User: The target is the molybdopterin synthase sulfur carrier subunit from bacteria: MKVQLRYFASIREALGTGSEALDTQARTLAELRAELVARGGAYAEALAPGNSVRVALNQTMSDETAVLSEGAEVGFFPPVTGG

The starting binder is this nanobody: QVQLQESGGGLVQPGGSLRLSCAASGFTGYDLSDSWVRQAPGEGREWVSSIVVSSGTTYYADSVKGRFTIARDNVKNTLYLLMDSLKSDDTAVYYCAKLDLDYSEGTSTMYWGQGTQVTVSS

Predicted structure:
Amino acid sequence: MKVQLRYFASIREALGTGSEALDTQARTLAELRAELVARGGAYAEALAPGNSVRVALNQTMSDETAVLSEGAEVGFFPPVTGG
Amino acid sequence: QVQLQESGGGLVQPGGSLRLSCAASGFTGYDLSDSWVRQAPGEGREWVSSIVVSSGTTYYADSVKGRFTIARDNVKNTLYLLMDSLKSDDTAVYYCAKLDLDYSEGTSTMYWGQGTQVTVSS
């Protein structure tokens, strides 16, 4: 399955890129995020669960149980600050 | 309750081998990925290796590539790290970590073991 990843704001800065095309076997957002975290380094630091990262599937904010489809666009955003 | 228990550490000579194990119990969610992380005295934690449960894809830190192998036994829910050609720089406490998805909450949590000591000395 091919998906299009978008990384925004501080996540883009931490990873050094704003986008990535990925061929993945992940079936859900949770599996996809875990695959990225498994890379270690900046990916683990930026996308680990403790960072409260927000995820959008095809431009709709989604929880991690959302199911992926071929060609899905997945955006990763830092948490909304203010608290 | 969720528990991760490492074992298999010990004292070994340079060039030697060890197999670390991490037994998981009490997990009711979905296992997303498993990792090994190590911490040498006076240093921060260093990621060592990860395995993505759904695909079996493995990742390794450059410092251990070709020497270490991560593996899972899905039946026993046990994570392994096979360490070959050990060097003094590999001396550290090794922790297993498990990223688990709670379907009812729609969130994932990283769980950590207590660590096992590996000492490589001539």
């Amino acid at each position: 399955m091919k998906v299009q990843l978008r990384y925004f704001a501080s996540i883009r800065e931490a990873l050094g890129t704003g986008s990535e095309a990925l061929d993945t076997q992940a079936r859900t957002l949770a599996e996809l995020r875990a695959e990225l975290v498994a890379r270690g380094g900046a990916y683990a630091e930026a996308l680990a669960p403790g960072n409260s990262v927000r995820v959008a599937l095809n431009q709709t904010m989604s929880d991690e149980t959302a199911v992926l489809s071929e060609g899905a666009e997945v955006g990763f955003f830092p948490p909304v600050t203010g608290g | 309750q969720v528990q991760l228990q490492e074992s298999g550490g010990g004292l070994v000579q340079p060039g030697g081998s060890l197999r670390l194990s991490c037994a998981a119990s009490g997990f009711t969610g979905y296992d997303l990925s498993d990792s090994w992380v190590r911490q040498a005295p006076g240093e921060g934690r260093e990621w060592v290796s990860s395995i993505v449960v759904s695909s079996g894809t493995t990742y390794y830190a450059d410092s251990v590539k070709g020497r270490f192998t991560i593996a899972r036994d899905n039946v026993k829910n046990t994570l392994y790290l096979l360490m070959d050609s050990l060097k003094s720089d590999d001396t550290a406490v090794y922790y297993c970590a498990k990223l688990d998805l709670d379907y009812s909450e729609g969130t994932s949590t990283m769980y950590w073991g207590q660590g096992t000591q590996v000492t490589v000395s001539s």

Where do they meet?

Expert: The nanobody covers the target's helical stretch from Ala30 to Arg39, along with Gly40, Pro49 and a loop carrying Glu64 and Thr65. CDR1 and CDR2 lie along the helix, framework Trp47 sits at its end, and CDR3 reaches from the helix to the loop. Numbering is sequential along each chain and follows no antibody scheme. All structures and outcomes here are computed, not measured by experiment.

User: What does the binder mutation Gly106Asp do?

Expert: Predicted binding is much weaker. In CDR3, Gly106 makes a backbone-to-backbone hydrogen bond with target Glu64, whereas the variant cannot be placed reliably. A carboxylate may be unwelcome beside the target's acidic Asp63 and Glu64, or the loop may need glycine's flexibility.

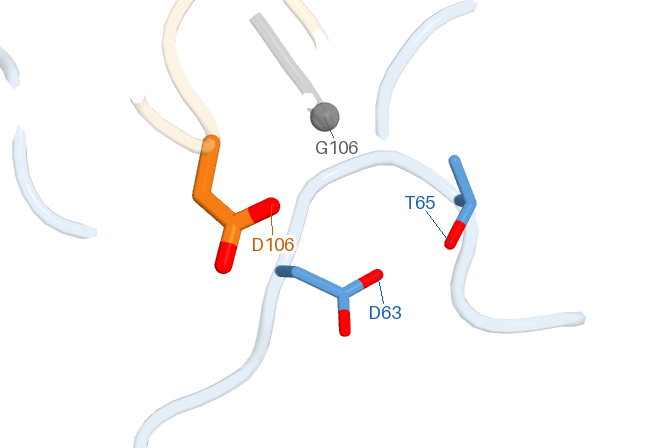
Gly106Asp near target Asp63 and Thr65, with the old side chain gray, the new one orange and target residues blue. Throughout, dashed lines are the polar contacts of just the one model drawn; the text counts only contacts that most of the models share.

User: What about Tyr30Ile in CDR1?

Expert: Predicted binding is essentially unchanged. Tyr30 rests against target Glu31 and hydrogen-bonds to it, while isoleucine makes no lasting contact. That interaction therefore seems dispensable. The starting design remains the running best.

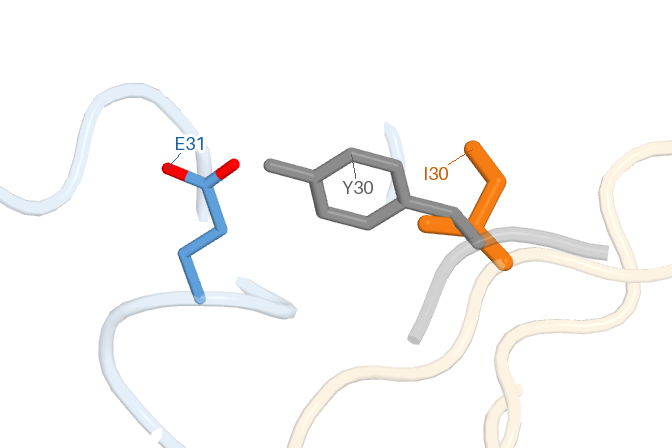
Tyr30Ile beside target Glu31.

User: How do Leu32Met and Thr107His fare together?

Expert: They give a far poorer predicted binder. Leu32 in CDR1 nestles against target Ala30, Glu31 and Ala34, while Thr107 in CDR3 only grazes Glu64. The double mutant has no dependable pose, and this trial cannot apportion the loss between the mutations.

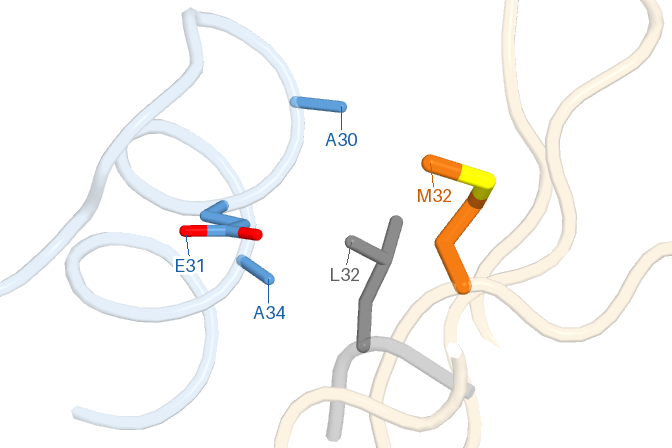
Leu32Met with target Ala30, Glu31 and Ala34.

User: And Leu32Trp alone?

Expert: Predicted binding is far weaker. Leucine's fit against the target helix gives way to an uncertain placement of the nanobody. The small alanines there allow a close approach, which probably leaves too little room for an indole ring.

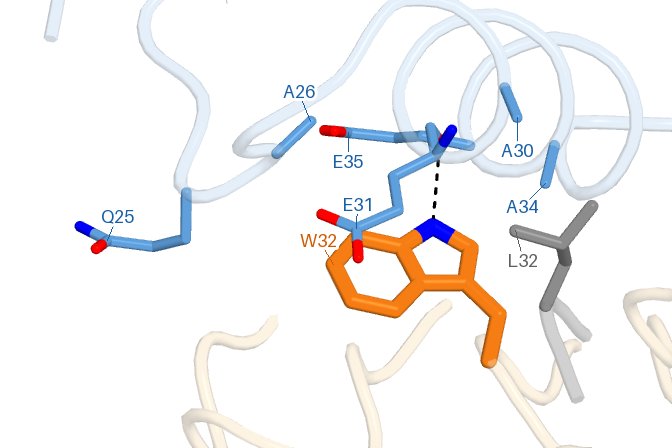
Leu32Trp among target residues including Ala30, Glu31, Ala34 and Glu35.

User: What happens with Leu101Glu in CDR3?

Expert: This is a much poorer predicted binder. Leu101 covers target Ala30, and no convincing complex emerges with glutamate. A charged group is likely a poor partner for that methyl group, especially with target Glu31 and Glu64 nearby.

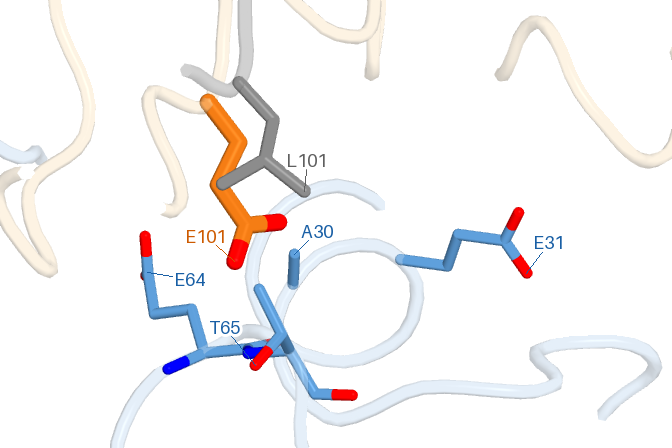
Leu101Glu laid onto the earlier design's pose, with target Ala30, Glu31, Glu64 and Thr65.

User: What does Tyr59Phe do in CDR2?

Expert: It leaves predicted binding about level. Both rings lie against target Ala38 and Arg39, suggesting that the hydroxyl adds little. The running best keeps Tyr59.

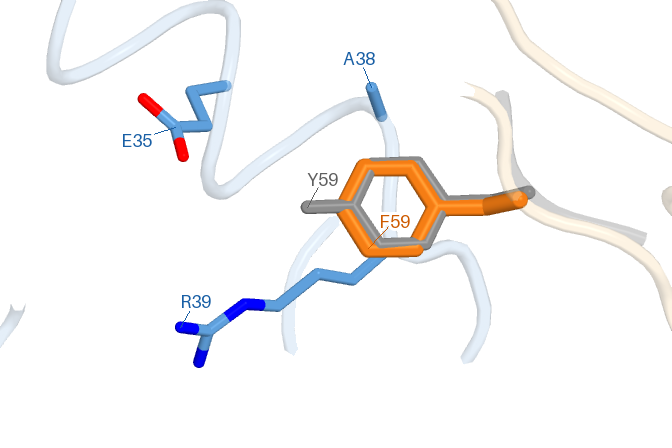
Tyr59Phe with target Glu35, Ala38 and Arg39.

User: How about Leu101Gln?

Expert: Predicted binding is weaker, though the drop is smaller than with glutamate. Leucine contacts target Ala30, but the glutamine variant's position is unclear. Since a neutral amide also loses ground, nonpolar character appears to matter here beyond simply avoiding negative charge.

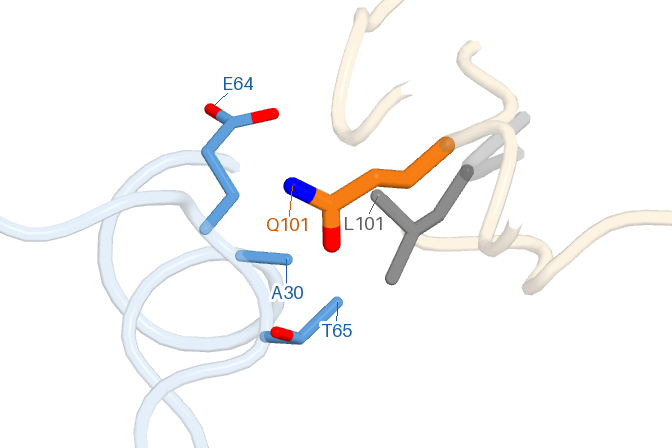
Leu101Gln overlaid on the earlier design's pose, near target Ala30, Glu64 and Thr65.

User: And Leu99Ile in CDR3?

Expert: Predicted binding is stronger. Isoleucine keeps leucine's contacts with target Ala34 and Pro49 and adds Val37. Binder Ser33 also comes to touch Ala34, and binder Met110 meets Pro49. Branching closer to the backbone seems to suit this nonpolar patch, and Ile99 enters the running best.

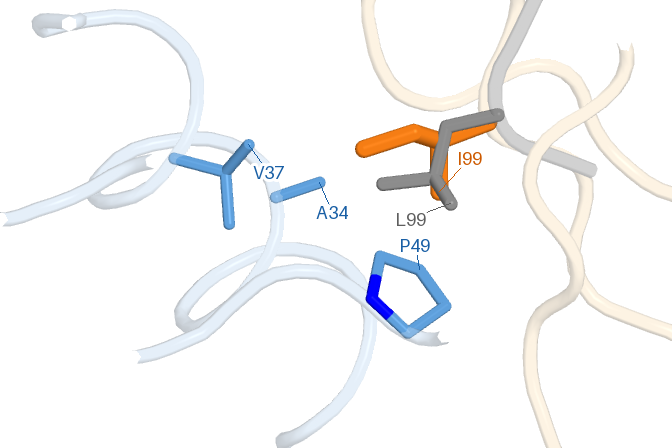
Leu99Ile with target Ala34, Val37 and Pro49.

User: On that background, what does Leu101Arg do?

Expert: It makes a poorer predicted binder. Leu101 now lies against target Ala30 and Thr65, whereas arginine only brushes those two and Thr28. Binder Tyr103 also loses Thr65, and binder Gly106 loses its hydrogen bond to Glu64. The long, charged side chain may unsettle this part of CDR3, so leucine stays.

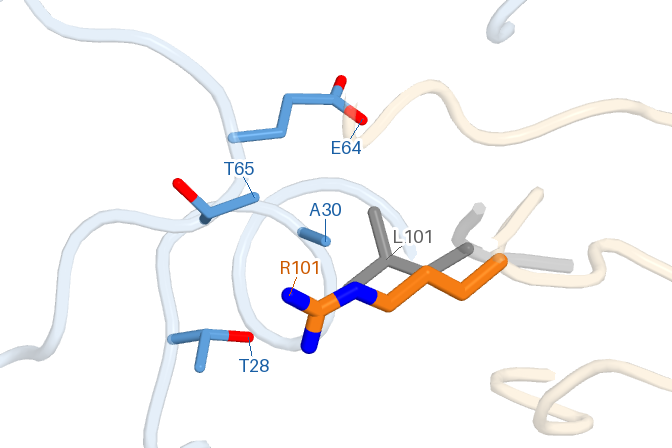
Leu101Arg near target Thr28, Ala30, Glu64 and Thr65.

User: What about Ser50Met in CDR2?

Expert: Predicted binding becomes much weaker. Ser50 sits against target Ala38 and hydrogen-bonds to its backbone. With methionine there is no trustworthy pose, plausibly because the gap is too narrow for a long side chain.

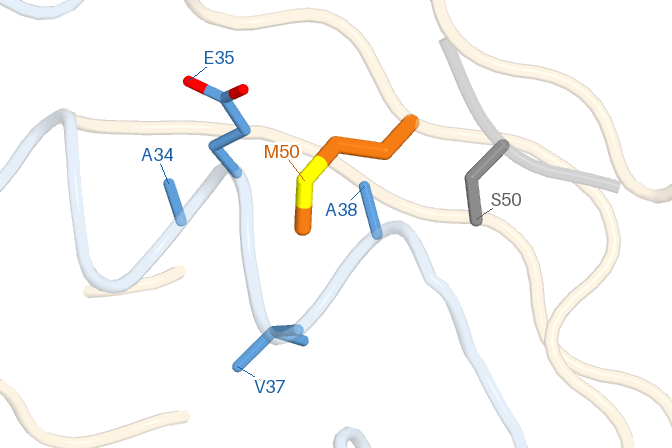
Ser50Met with target Ala34, Glu35, Val37 and Ala38.

User: And Ser50Leu?

Expert: This too is a far poorer predicted binder. Serine's close fit against target Ala38 is replaced by no clear arrangement. Like methionine, leucine adds bulk and removes the hydroxyl, so either change could be responsible.

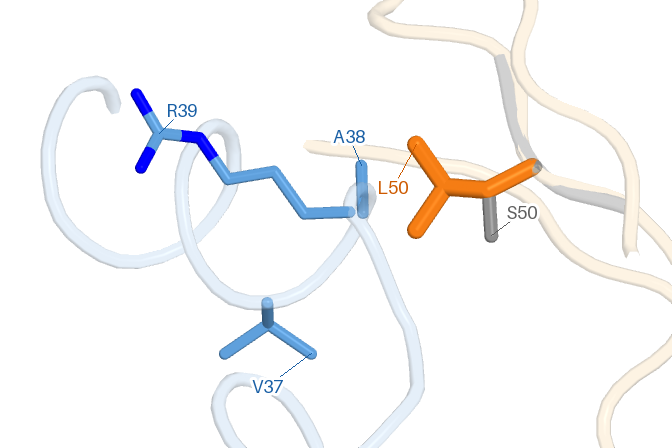
Ser50Leu laid onto the earlier design's pose, beside target Val37, Ala38 and Arg39.

User: How does Val52Ile in CDR2 fare?

Expert: Predicted binding is much stronger. Valine touches target Glu35, and isoleucine reaches Ala38 as well. Binder Trp47 trades target Arg39 for Val37 and Ala44, while binder Ser33 loses its Ala34 contact and Ser50 its hydrogen bond. The extra carbon may fill a gap over the helix, improving nonpolar packing enough to outweigh those losses. Ile52 joins Ile99 in the running best.

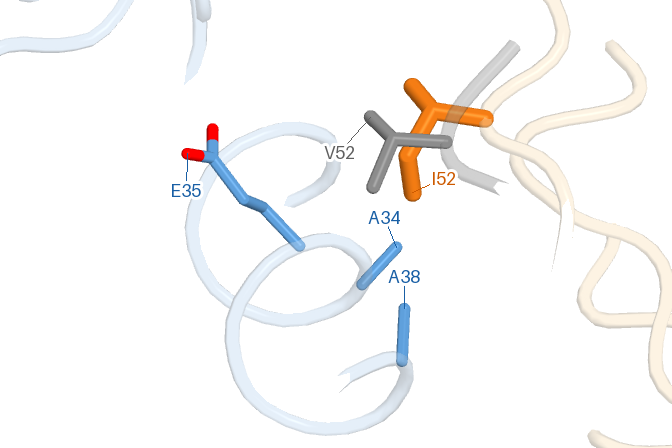
Val52Ile with target Ala34, Glu35 and Ala38.

User: What is the effect of Gly106Ala?

Expert: The result is weaker predicted binding. Alanine touches target Asp63 but lacks glycine's backbone hydrogen bond with Glu64, although binder Ser50 regains its bond to Ala38. Together with the aspartate trial, this suggests that the two loops meet best with no side chain here. Gly106 stays.

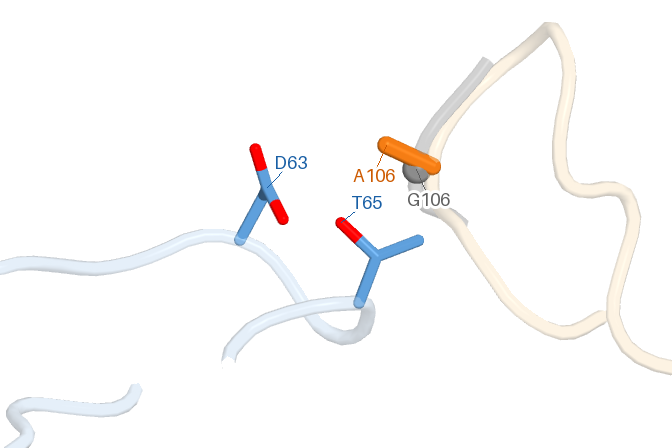
Gly106Ala near target Asp63 and Thr65.

User: What about Ser55Thr with Thr107Arg?

Expert: The pair gives a better predicted binder. In CDR2, Ser55 scarcely reaches target Gln25, while threonine settles against it. Binder position 107 only skims target Glu64 before and after. Threonine's added methyl could help, as could a positive charge near the acidic loop, but neither is tested alone. Both are carried forward.

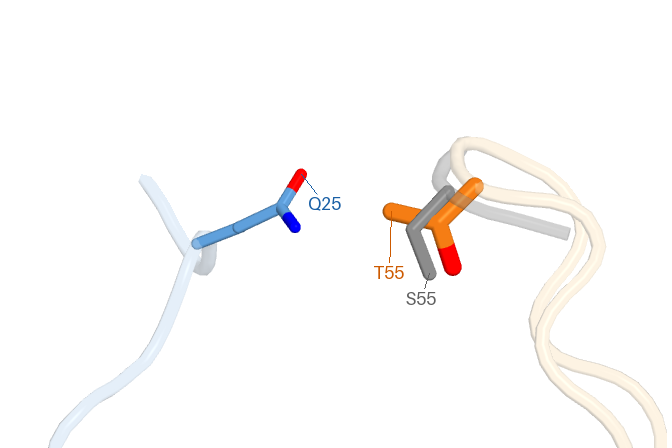
Ser55Thr beside target Gln25.

User: And Arg107Thr with Ser108Ala?

Expert: Predicted binding is far weaker than for the running best. Arg107 has only a glancing contact with target Glu64, but Ser108 in CDR3 hydrogen-bonds to it through both backbone and side chain. The variant cannot be positioned with confidence. Losing the serine hydroxyl is a plausible cause, though the reversal at 107 may contribute.

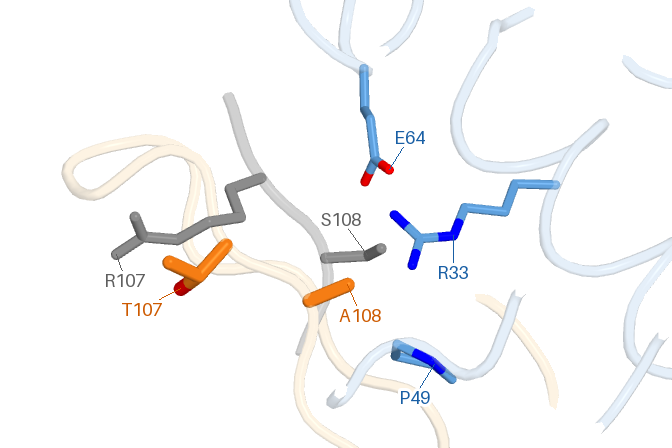
Ser108Ala and Arg107Thr with target Arg33, Pro49 and Glu64.

User: What does Ile52Thr do?

Expert: It yields a much poorer predicted binder. In the running best, Ile52 leans on target Ala38, whereas threonine contacts Glu35. Hydrogen bonds from binder Tyr30 to target Glu31 and from binder Trp47 to target Glu45 also disappear. Valine, isoleucine and threonine all branch at the same carbon, so isoleucine's advantage probably lies in its larger nonpolar surface.

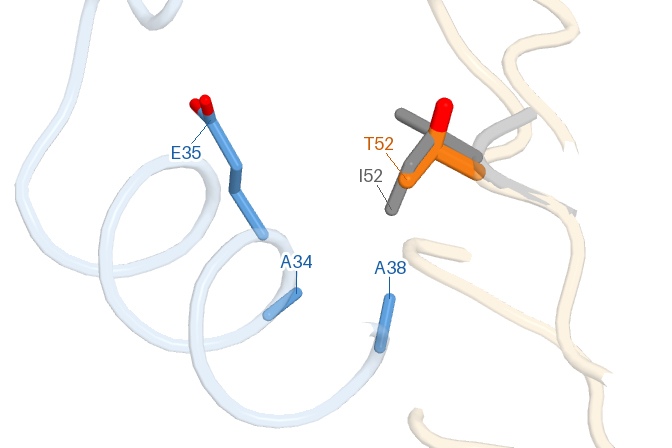
Ile52Thr with target Ala34, Glu35 and Ala38.

User: How do Thr55His and Ser108Asn fare together?

Expert: Predicted binding is much weaker. Histidine touches target Gln25, as threonine does. Asn108 keeps the backbone hydrogen bond to target Glu64 but loses the side-chain one, instead bonding to the backbone of Ala30 and pressing against Ala30, Pro49 and Glu64. That exchange may be costly, but the trial does not separate the two mutations.

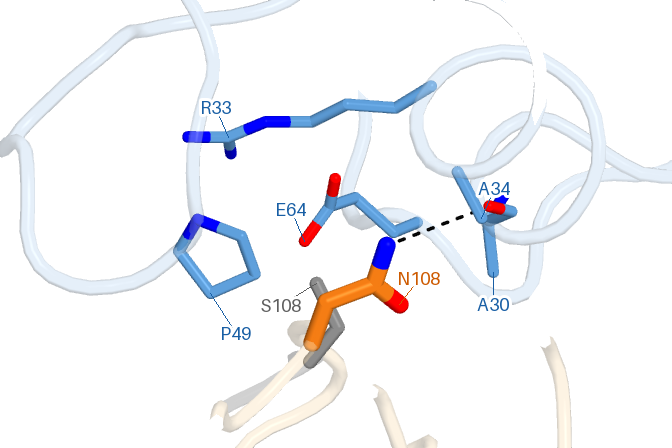
Ser108Asn among target Ala30, Arg33, Ala34, Pro49 and Glu64.

User: And Ser108Met by itself?

Expert: It is a far poorer predicted binder. Methionine spreads across target Ala30, Arg33, Ala34, Pro49 and Glu64, keeping the backbone hydrogen bond to Glu64 but not the side-chain one. Elsewhere in the binder, Ser50 regains its bond to target Ala38 and Ile52 touches Glu35, while Trp47 loses its bond to Glu45. Broader contact apparently cannot replace a small, well-placed hydroxyl.

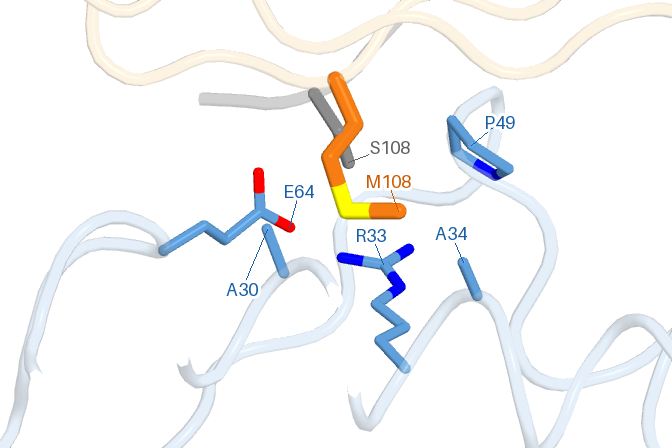
Ser108Met among target Ala30, Arg33, Ala34, Pro49 and Glu64.

User: What does Ser50Leu do in the current running best?

Expert: Predicted binding is again much weaker. Here Ser50 touches target Ala38 without a hydrogen bond, yet leucine still leaves the complex poorly defined. That points more toward crowding than toward a lost bond.

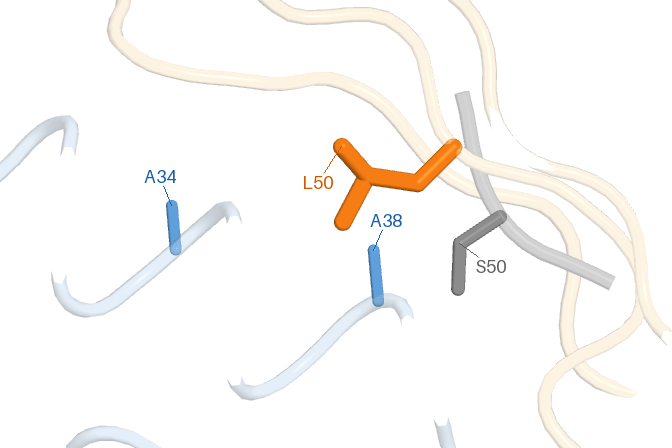
Ser50Leu near target Ala34 and Ala38.

User: Which design ranks highest overall?

Expert: The one carrying Val52Ile, Ser55Thr, Leu99Ile and Thr107Arg. It is a far better predicted binder than the start, and its interface is modelled with confidence.

Its sequence is: QVQLQESGGGLVQPGGSLRLSCAASGFTGYDLSDSWVRQAPGEGREWVSSIIVSTGTTYYADSVKGRFTIARDNVKNTLYLLMDSLKSDDTAVYYCAKIDLDYSEGRSTMYWGQGTQVTVSS

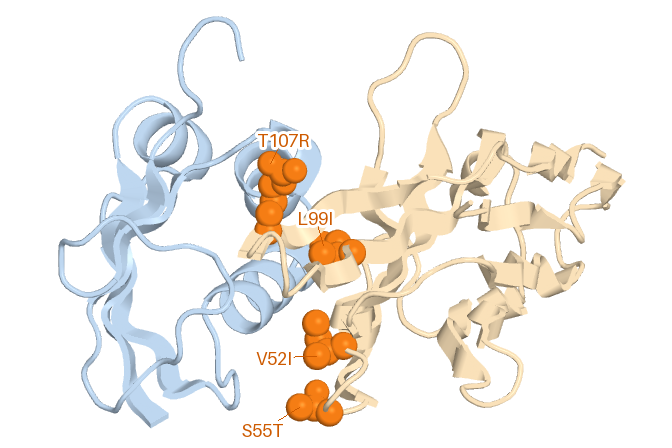
The whole final complex, with the target pale blue, the binder pale orange and side chains that differ from the start as orange spheres.

User: What does this target want from a binder?

Expert: The predictions favor medium-sized aliphatic side chains over the target's helical face: binder Leu32 on Ala30 and Ala34, Ile52 on Ala38, Ile99 on Val37 and Pro49, and Leu101 on Ala30 and Thr65. Shape seems to count, since isoleucine outranks valine at 52 and leucine at 99. At binder position 59, tyrosine and phenylalanine serve about equally.

They also favor small binder residues where the chains come close: Ser50 against target Ala38, and Gly106 and Ser108 hydrogen-bonded to target Glu64. Binder Thr55 and Arg107 are favored as a pair. In the final model, framework Arg45 forms a salt bridge with target Glu45, and framework Trp47 hydrogen-bonds to it while covering Val37, Gly40 and Ala44, though no trial varies either.

On the binder, the predictions argue against bulk at 50, tryptophan at 32, threonine at 52, polar or charged residues at 101, and replacing Gly106 or Ser108.